The target was the aspartate carbamoyltransferase regulatory chain from Cuniculiplasma.

Target sequence: MSEEKVLKINKISDGIVIDHINPGAALEVLSVLKINGRDKLTVSVLMNVPSKKDGTKDIVKVENRKLAKKELDLISIVSPNATINVIEKFEIKEKFSVRIPREVRSIIKCSNQNCVTNSKEPVESSFKIEIEKNSEKFRCHYCERTMDIKEVRESLMK

Starting nanobody, numbered sequentially: QVQLVESGGGLVQAGGSLRLSCAASGLLIEYRSMGWFRQAPGKEREFVAAISMDGNTDYADSVKGRFTISRDNSKNTQYLQMNSLKPEDTAVYYCAASRSDSLTDLSVYDYWGQGTQVTVSS

Co-folded model of the target and the binder:
Amino acid sequence: MSEEKVLKINKISDGIVIDHINPGAALEVLSVLKINGRDKLTVSVLMNVPSKKDGTKDIVKVENRKLAKKELDLISIVSPNATINVIEKFEIKEKFSVRIPREVRSIIKCSNQNCVTNSKEPVESSFKIEIEKNSEKFRCHYCERTMDIKEVRESLMK
Amino acid sequence: QVQLVESGGGLVQAGGSLRLSCAASGLLIEYRSMGWFRQAPGKEREFVAAISMDGNTDYADSVKGRFTISRDNSKNTQYLQMNSLKPEDTAVYYCAASRSDSLTDLSVYDYWGQGTQVTVSS
Repeated sequence: MSEEKVLKINKISDGIVIDHINPGAALEVLSVLKINGRDKLTVSVLMNVPSKKDGTKDIVKVENRKLAKKELDLISIVSPNATINVIEKFEIKEKFSVRIPREVRSIIKCSNQNCVTNSKEPVESSFKIEIEKNSEKFRCHYCERTMDIKEVRESLMK
Repeated sequence: QVQLVESGGGLVQAGGSLRLSCAASGLLIEYRSMGWFRQAPGKEREFVAAISMDGNTDYADSVKGRFTISRDNSKNTQYLQMNSLKPEDTAVYYCAASRSDSLTDLSVYDYWGQGTQVTVSS
């Protein structure tokens, strides 16, 4: 009887572990964080692993990286159930769930091509997020166009 | 275990200044919205100032232009610089932490300090 080897990802000394990513969404998370092979970051990705909470999950570990507010907002849109573990000196210094914010700036492109934020003008996009009938609506501050979360995710992946 | 510990309170003459500090442990202020609230005797706790994770600030109208919130992520400490103090600023001042961007809403703050007394005499 042979023992099955389990490939374990090494513990990280400092960085971020994004846990409880929806199965199959790890690559979307990396995409919205602009993490690729040219950034010289050590990244570990586990896909479709067991989860007590969700049946299966994806996990992304990024060494020597902090997350900005805009990046947390992007993660919350792509995988709203994700948890962030901030690691310093091999210890979890904080653990928290992402949360879709009430307002986001600069991360969503408005679907209205005539919006001032889609012109040459130096105007950053701004959206308010409202929960209506169990779904998120993203309302543009400038033109009042609304986008649902599926439209926003698709826009972020382009 | 999360702890927020305020310091820097005390007795000061009207027109004077104080700087309050809130040292945090068990969480990283870098990943949170941080706030200051105050409570005078017999009154409800009220919003004073807050700073969001990305550095946006908000202030109660009664303190705008006189108080400045700031933080030092390397020391895991936030500050409230209080200038031009008035007797009506007399209260216990509380440090608070939230992950919500609803900065002025007392109900979204998950963690609170024990408070530090500020007394402004005329």

Nothing here was measured: the structures were computed, and every outcome is a prediction drawn from them.

The first candidate put glutamate in place of Asp54, in the binder's CDR2, and was predicted to be beneficial. Both side chains rested against target Lys69. The longer acid may suit that flexible lysine better, although the contacts showed no clear reason, and the binder's Arg99 also came close to the like-charged target Arg99. This candidate became the running best.

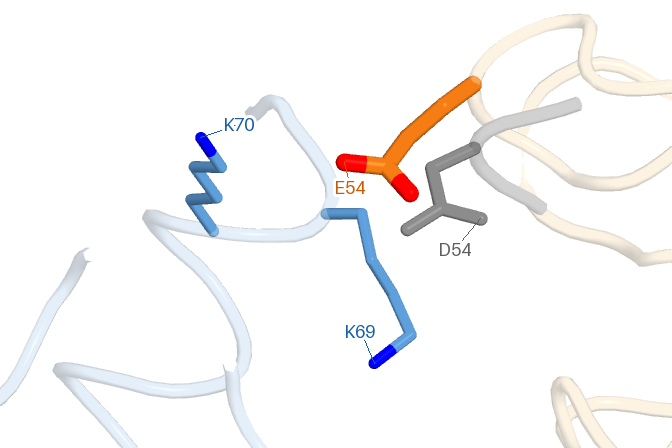
Glutamate in place of Asp54 near target Lys69 and Lys70, with the old side chain gray, the new one orange and target residues blue. Dashes in these pictures mark polar contacts in a single prediction; the text counts only contacts that most of the models share.

Lysine in place of Tyr31, in CDR1, was predicted to be strongly deleterious. The tyrosine had hydrogen-bonded to the backbone of target Leu67 while lying against Leu67, Val86 and Phe96. With lysine, the binder could not be placed reliably, probably because a flexible, charged chain is a poor substitute for a ring on this hydrophobic patch. Tyr31 stayed.

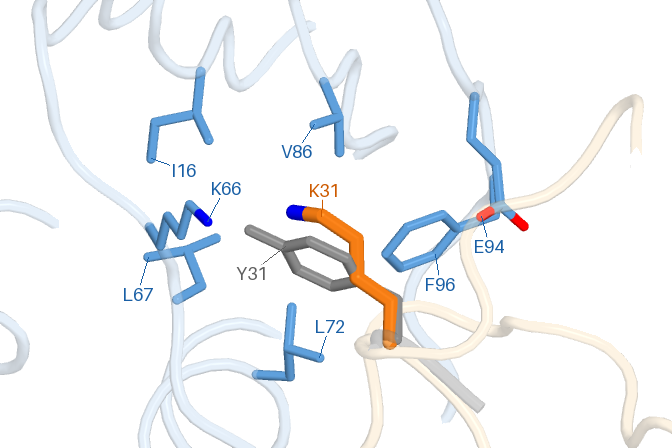
Lysine in place of Tyr31, overlaid on the earlier pose, with target Leu67, Val86 and Phe96.

With glutamate in place of Ser102, in CDR3, the predicted effect was neutral. A hydrogen bond to target Arg102 gave way to a salt bridge and close packing with the same residue. The charge pair may have only repaid the cost of removing water from it, and the mutation was not kept.

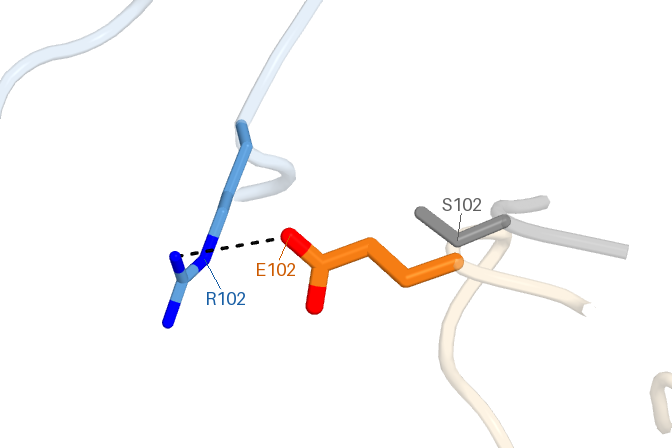
Glutamate in place of Ser102, beside target Arg102.

The next candidate combined tyrosine in place of Arg32, tyrosine in place of Met53, aspartate in place of Glu54 and glycine in place of Asp105. Its predicted effect was strongly negative. In the running best, Arg32 formed a salt bridge with target Glu94, Met53 lay against target Ala68, Lys69 and Leu72, Glu54 met target Lys69, and Asp105 grazed target Arg102. The candidate had no dependable pose and was dropped. Aspartate at 54 had been tolerated in the starting design, so the other mutations probably contributed, but their shares could not be separated.

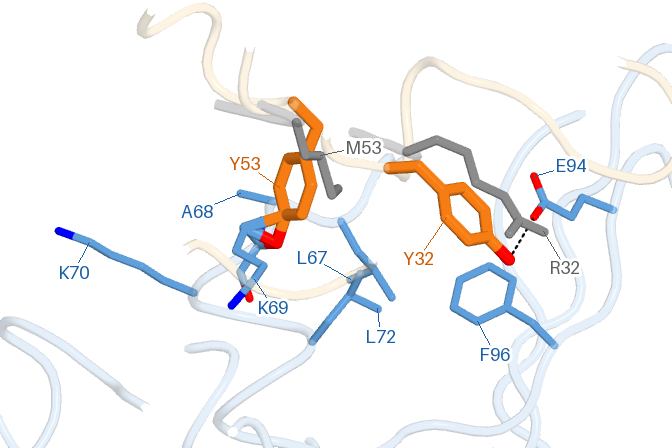
Tyrosines in place of Met53 and Arg32, with target residues including Lys69, Leu72 and Glu94.

Threonine in place of Leu28, histidine in place of Arg32, glycine in place of Arg99 and lysine in place of Asp105 were together predicted to be deleterious. Thr28 kept the backbone hydrogen bond to target Glu94 and bonded to it through the side chain too, but lost leucine's packing against target Val86, Lys93 and Glu94. His32 touched and hydrogen-bonded to Glu94 without arginine's salt bridge. Gly99 gave up contact with target Phe96 and hydrogen bonds to target Ser97 and Arg99, while Lys105 brought positive charge near target Arg102. These costs apparently outweighed a new salt bridge from binder Asp110 to target Arg99 and relief of the repulsion between binder Glu30 and target Glu88. The running best stood.

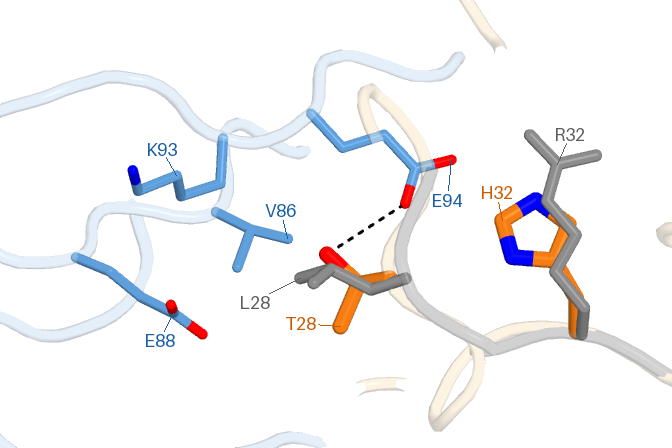
Threonine in place of Leu28 and histidine in place of Arg32, with target Val86, Glu88, Lys93 and Glu94.

Aspartate in place of Ser100, in CDR3, was predicted to be neutral. The serine had brushed target Arg99, and the aspartate made similarly faint contact with target Pro101 and Arg102. Binder Asp105 gained a salt bridge with Arg102, to no evident advantage, and the mutation was set aside.

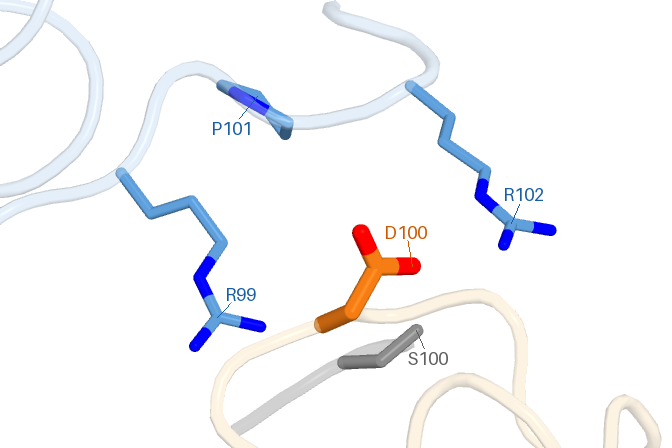
Aspartate in place of Ser100, near target Arg99, Pro101 and Arg102.

For glutamine in place of Glu30, phenylalanine in place of Tyr31, lysine in place of Arg32 and alanine in place of Ser102, the joint predicted effect was strongly negative. No reliable pose emerged, and none of the mutations was kept. Though conservative in appearance, they removed the charge paired with target Lys66 and the hydroxyls that had bonded to the target's Leu67 backbone and Arg102, and they reshaped the partner of target Glu94. Any of these changes could have mattered.

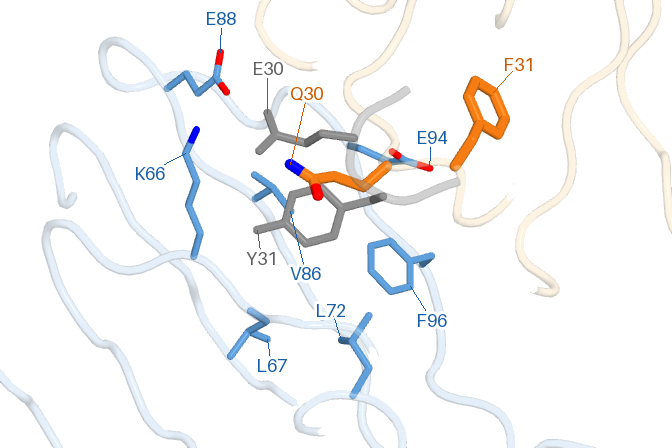
Phenylalanine in place of Tyr31 and glutamine in place of Glu30, overlaid on the earlier pose, with target Lys66, Leu67, Val86 and Phe96.

Isoleucine in place of Tyr31 was predicted to be highly deleterious, leaving the binder's position uncertain. Isoleucine is hydrophobic, but has neither tyrosine's broad ring for target Val86 and Phe96 nor its hydroxyl for the Leu67 backbone. Hydrophobicity alone therefore seemed insufficient, and Tyr31 was retained.

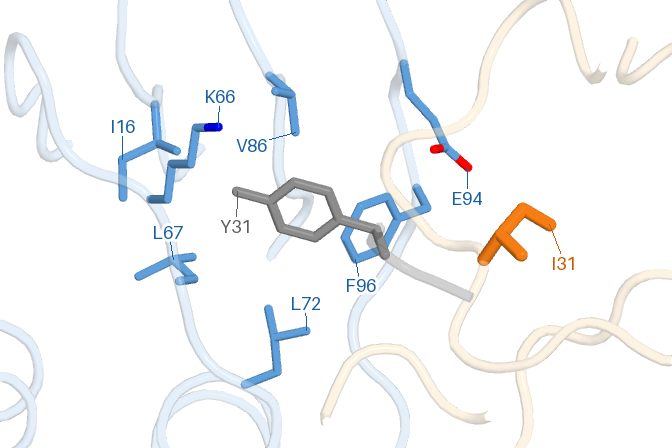
Isoleucine in place of Tyr31, overlaid on the earlier pose, with target Leu67, Val86 and Phe96.

Threonine in place of Leu27, in CDR1, had a positive predicted effect. Leucine had hardly reached target Glu94, whereas threonine hydrogen-bonded to it, plausibly a better use of a position next to an acid. The binder's Arg99 also gained a salt bridge with Glu94 and no longer sat close to target Arg99. The running best now carried Thr27 and Glu54.

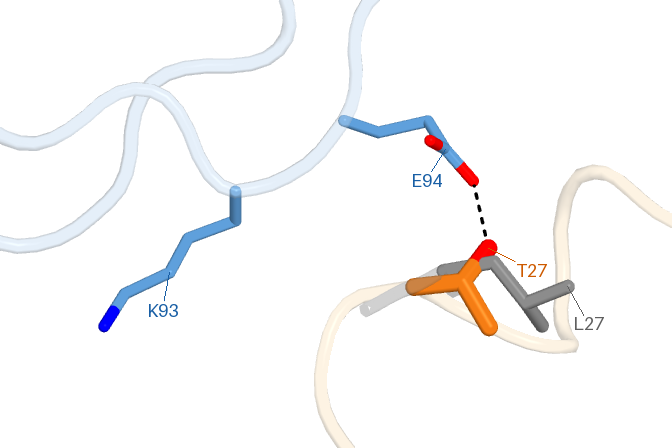
Threonine in place of Leu27, beside target Lys93 and Glu94.

A candidate with threonine in place of Ser98, in CDR3, was predicted to be neutral. Neither residue made lasting contact with the target, so the added methyl group presumably had little to act on. The running best was unchanged.

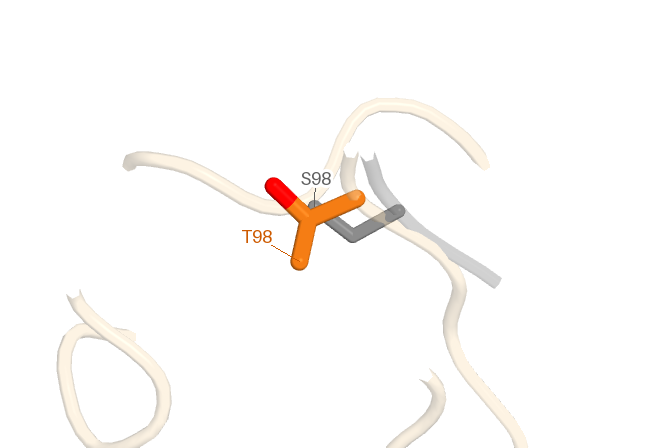
Threonine in place of Ser98, with no target residue near enough to be drawn.

With asparagine in place of Thr27, the predicted effect was strongly negative. Threonine had hydrogen-bonded to target Glu94, and the new complex could not be modelled with confidence. Loss of that bond alone did not explain this, since leucine had supported a pose without it. Asparagine may have altered the loop's preferred shape. Thr27 stayed.

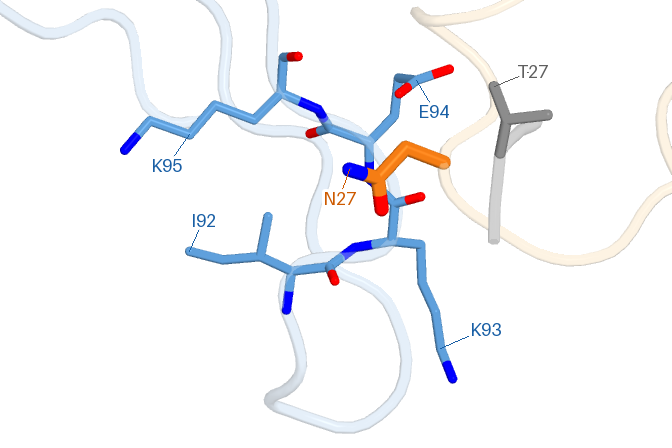
Asparagine in place of Thr27, overlaid on the earlier pose, with target Ile92, Lys93, Glu94 and Lys95.

Aspartate in place of Glu30, in CDR1, was predicted to be strongly deleterious. Glutamate had lain along target Lys66 and formed a salt bridge with it, despite the nearby target Glu88. Aspartate instead contacted target Lys69, and binder Tyr31 picked up target Leu72, suggesting that the binder had shifted. The shorter acid probably could not reach Lys66 from the original position, and Glu30 was kept.

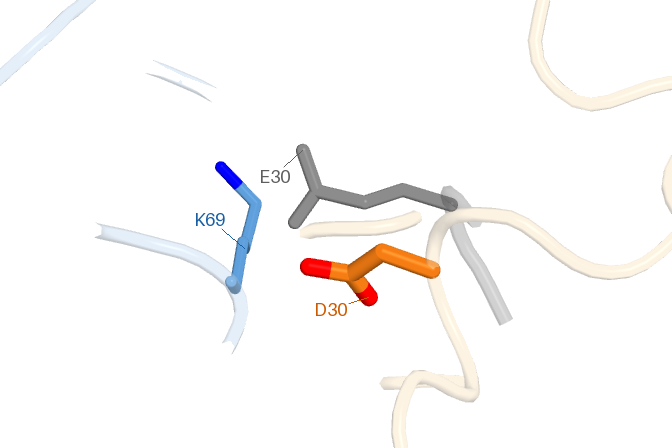
Aspartate in place of Glu30 near target Lys69, with the old binder overlaid on the new pose.

Methionine in place of Asp101, in CDR3, had a large negative predicted effect. The salt bridge to target Lys69 disappeared and methionine settled against target Phe96, while the binder's Arg99 lost both its own contact with Phe96 and its salt bridge to target Glu94. The new hydrophobic contact seemed to displace more useful ones, and the candidate was discarded.

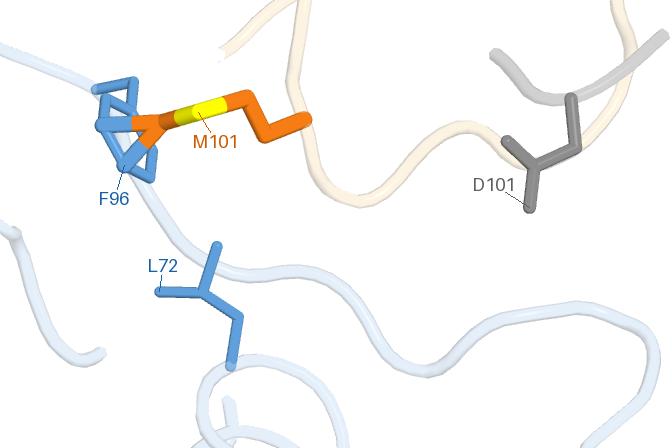
Methionine in place of Asp101 near target Leu72 and Phe96, with the old binder overlaid on the new pose.

Aspartate in place of Ser52, threonine in place of Ser98, aspartate in place of Ser100 and glutamate in place of Ser102 were jointly predicted to be beneficial. Positions 52 and 98 had no stable target contact before or after. Ser100 had only skimmed target Arg99, but Asp100 formed salt bridges with target Arg99 and Arg102. Ser102 had no steady partner in the running best, whereas Glu102 packed and paired with Arg102. Binder Asp101 left target Lys69 for Arg102, making a salt bridge, packing against it and hydrogen-bonding to its backbone, and the binder's Arg99 lost its salt bridge to target Glu94.

An acidic cluster around the target's arginines was a plausible source of the gain, but no single mutation could be credited. Those at 98, 100 and 102 had each been neutral alone, the latter two before Thr27 was present, and Asp52 was never tried separately. This candidate became the running best.

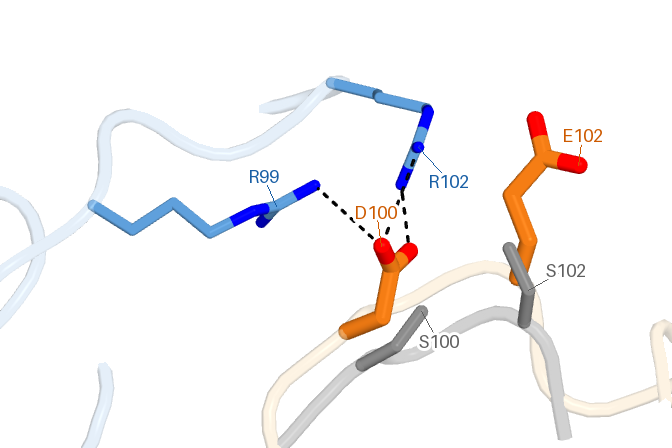
Aspartate in place of Ser100 and glutamate in place of Ser102, with target Arg99 and Arg102.

Aspartate in place of Met53, in CDR2, was predicted to be highly deleterious. Methionine had rested against target Lys69 and Leu72, and aspartate yielded no trustworthy pose. A short, charged side chain probably could not cover the leucine, even with a lysine nearby to attract it. Met53 stayed.

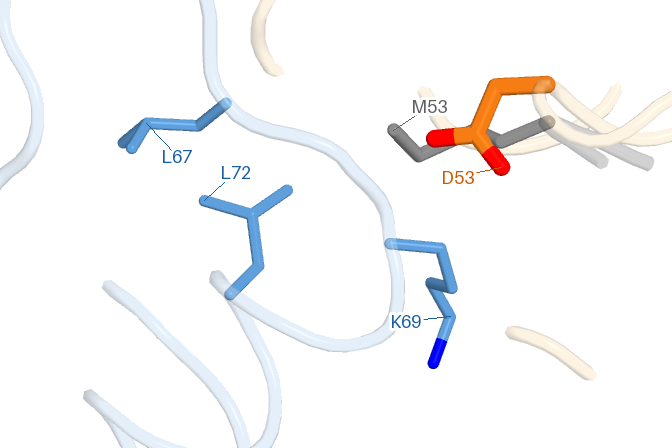
Aspartate in place of Met53, overlaid on the earlier pose, with target Leu67, Lys69 and Leu72.

The best design overall carried Thr27, Asp52, Glu54, Thr98, Asp100 and Glu102. It was predicted to be far better than the starting nanobody, with a confidently modelled interface.

Final sequence: QVQLVESGGGLVQAGGSLRLSCAASGTLIEYRSMGWFRQAPGKEREFVAAIDMEGNTDYADSVKGRFTISRDNSKNTQYLQMNSLKPEDTAVYYCAATRDDELTDLSVYDYWGQGTQVTVSS

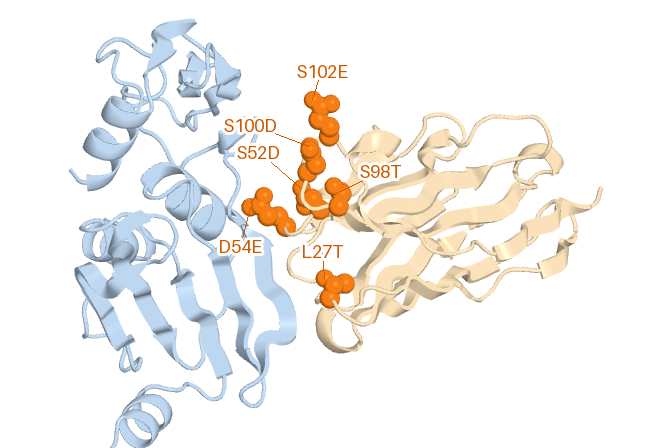
The final complex, with the target pale blue, the binder pale orange and side chains that differ from the start as orange spheres.

For this target, the predictions favored a closely fitted CDR1: tyrosine at 31 against target Leu67, Val86 and Phe96, leucine at 28 against target Val86 and Lys93, a full-length glutamate at 30 for target Lys66, and threonine at 27 and arginine at 32 for target Glu94. In CDR2 they favored hydrophobic methionine at 53 over target Leu72 and glutamate at 54 beside target Lys69. In CDR3 they favored keeping arginine at 99 on target Phe96, followed by acids at 100 to 102 facing target Arg99 and Arg102. They argued against replacing Tyr31, shortening Glu30, or placing asparagine at 27, aspartate at 53 or methionine at 101. In CDR1 especially, preserving charge or polarity was not enough, and side-chain length and shape appeared to matter as well.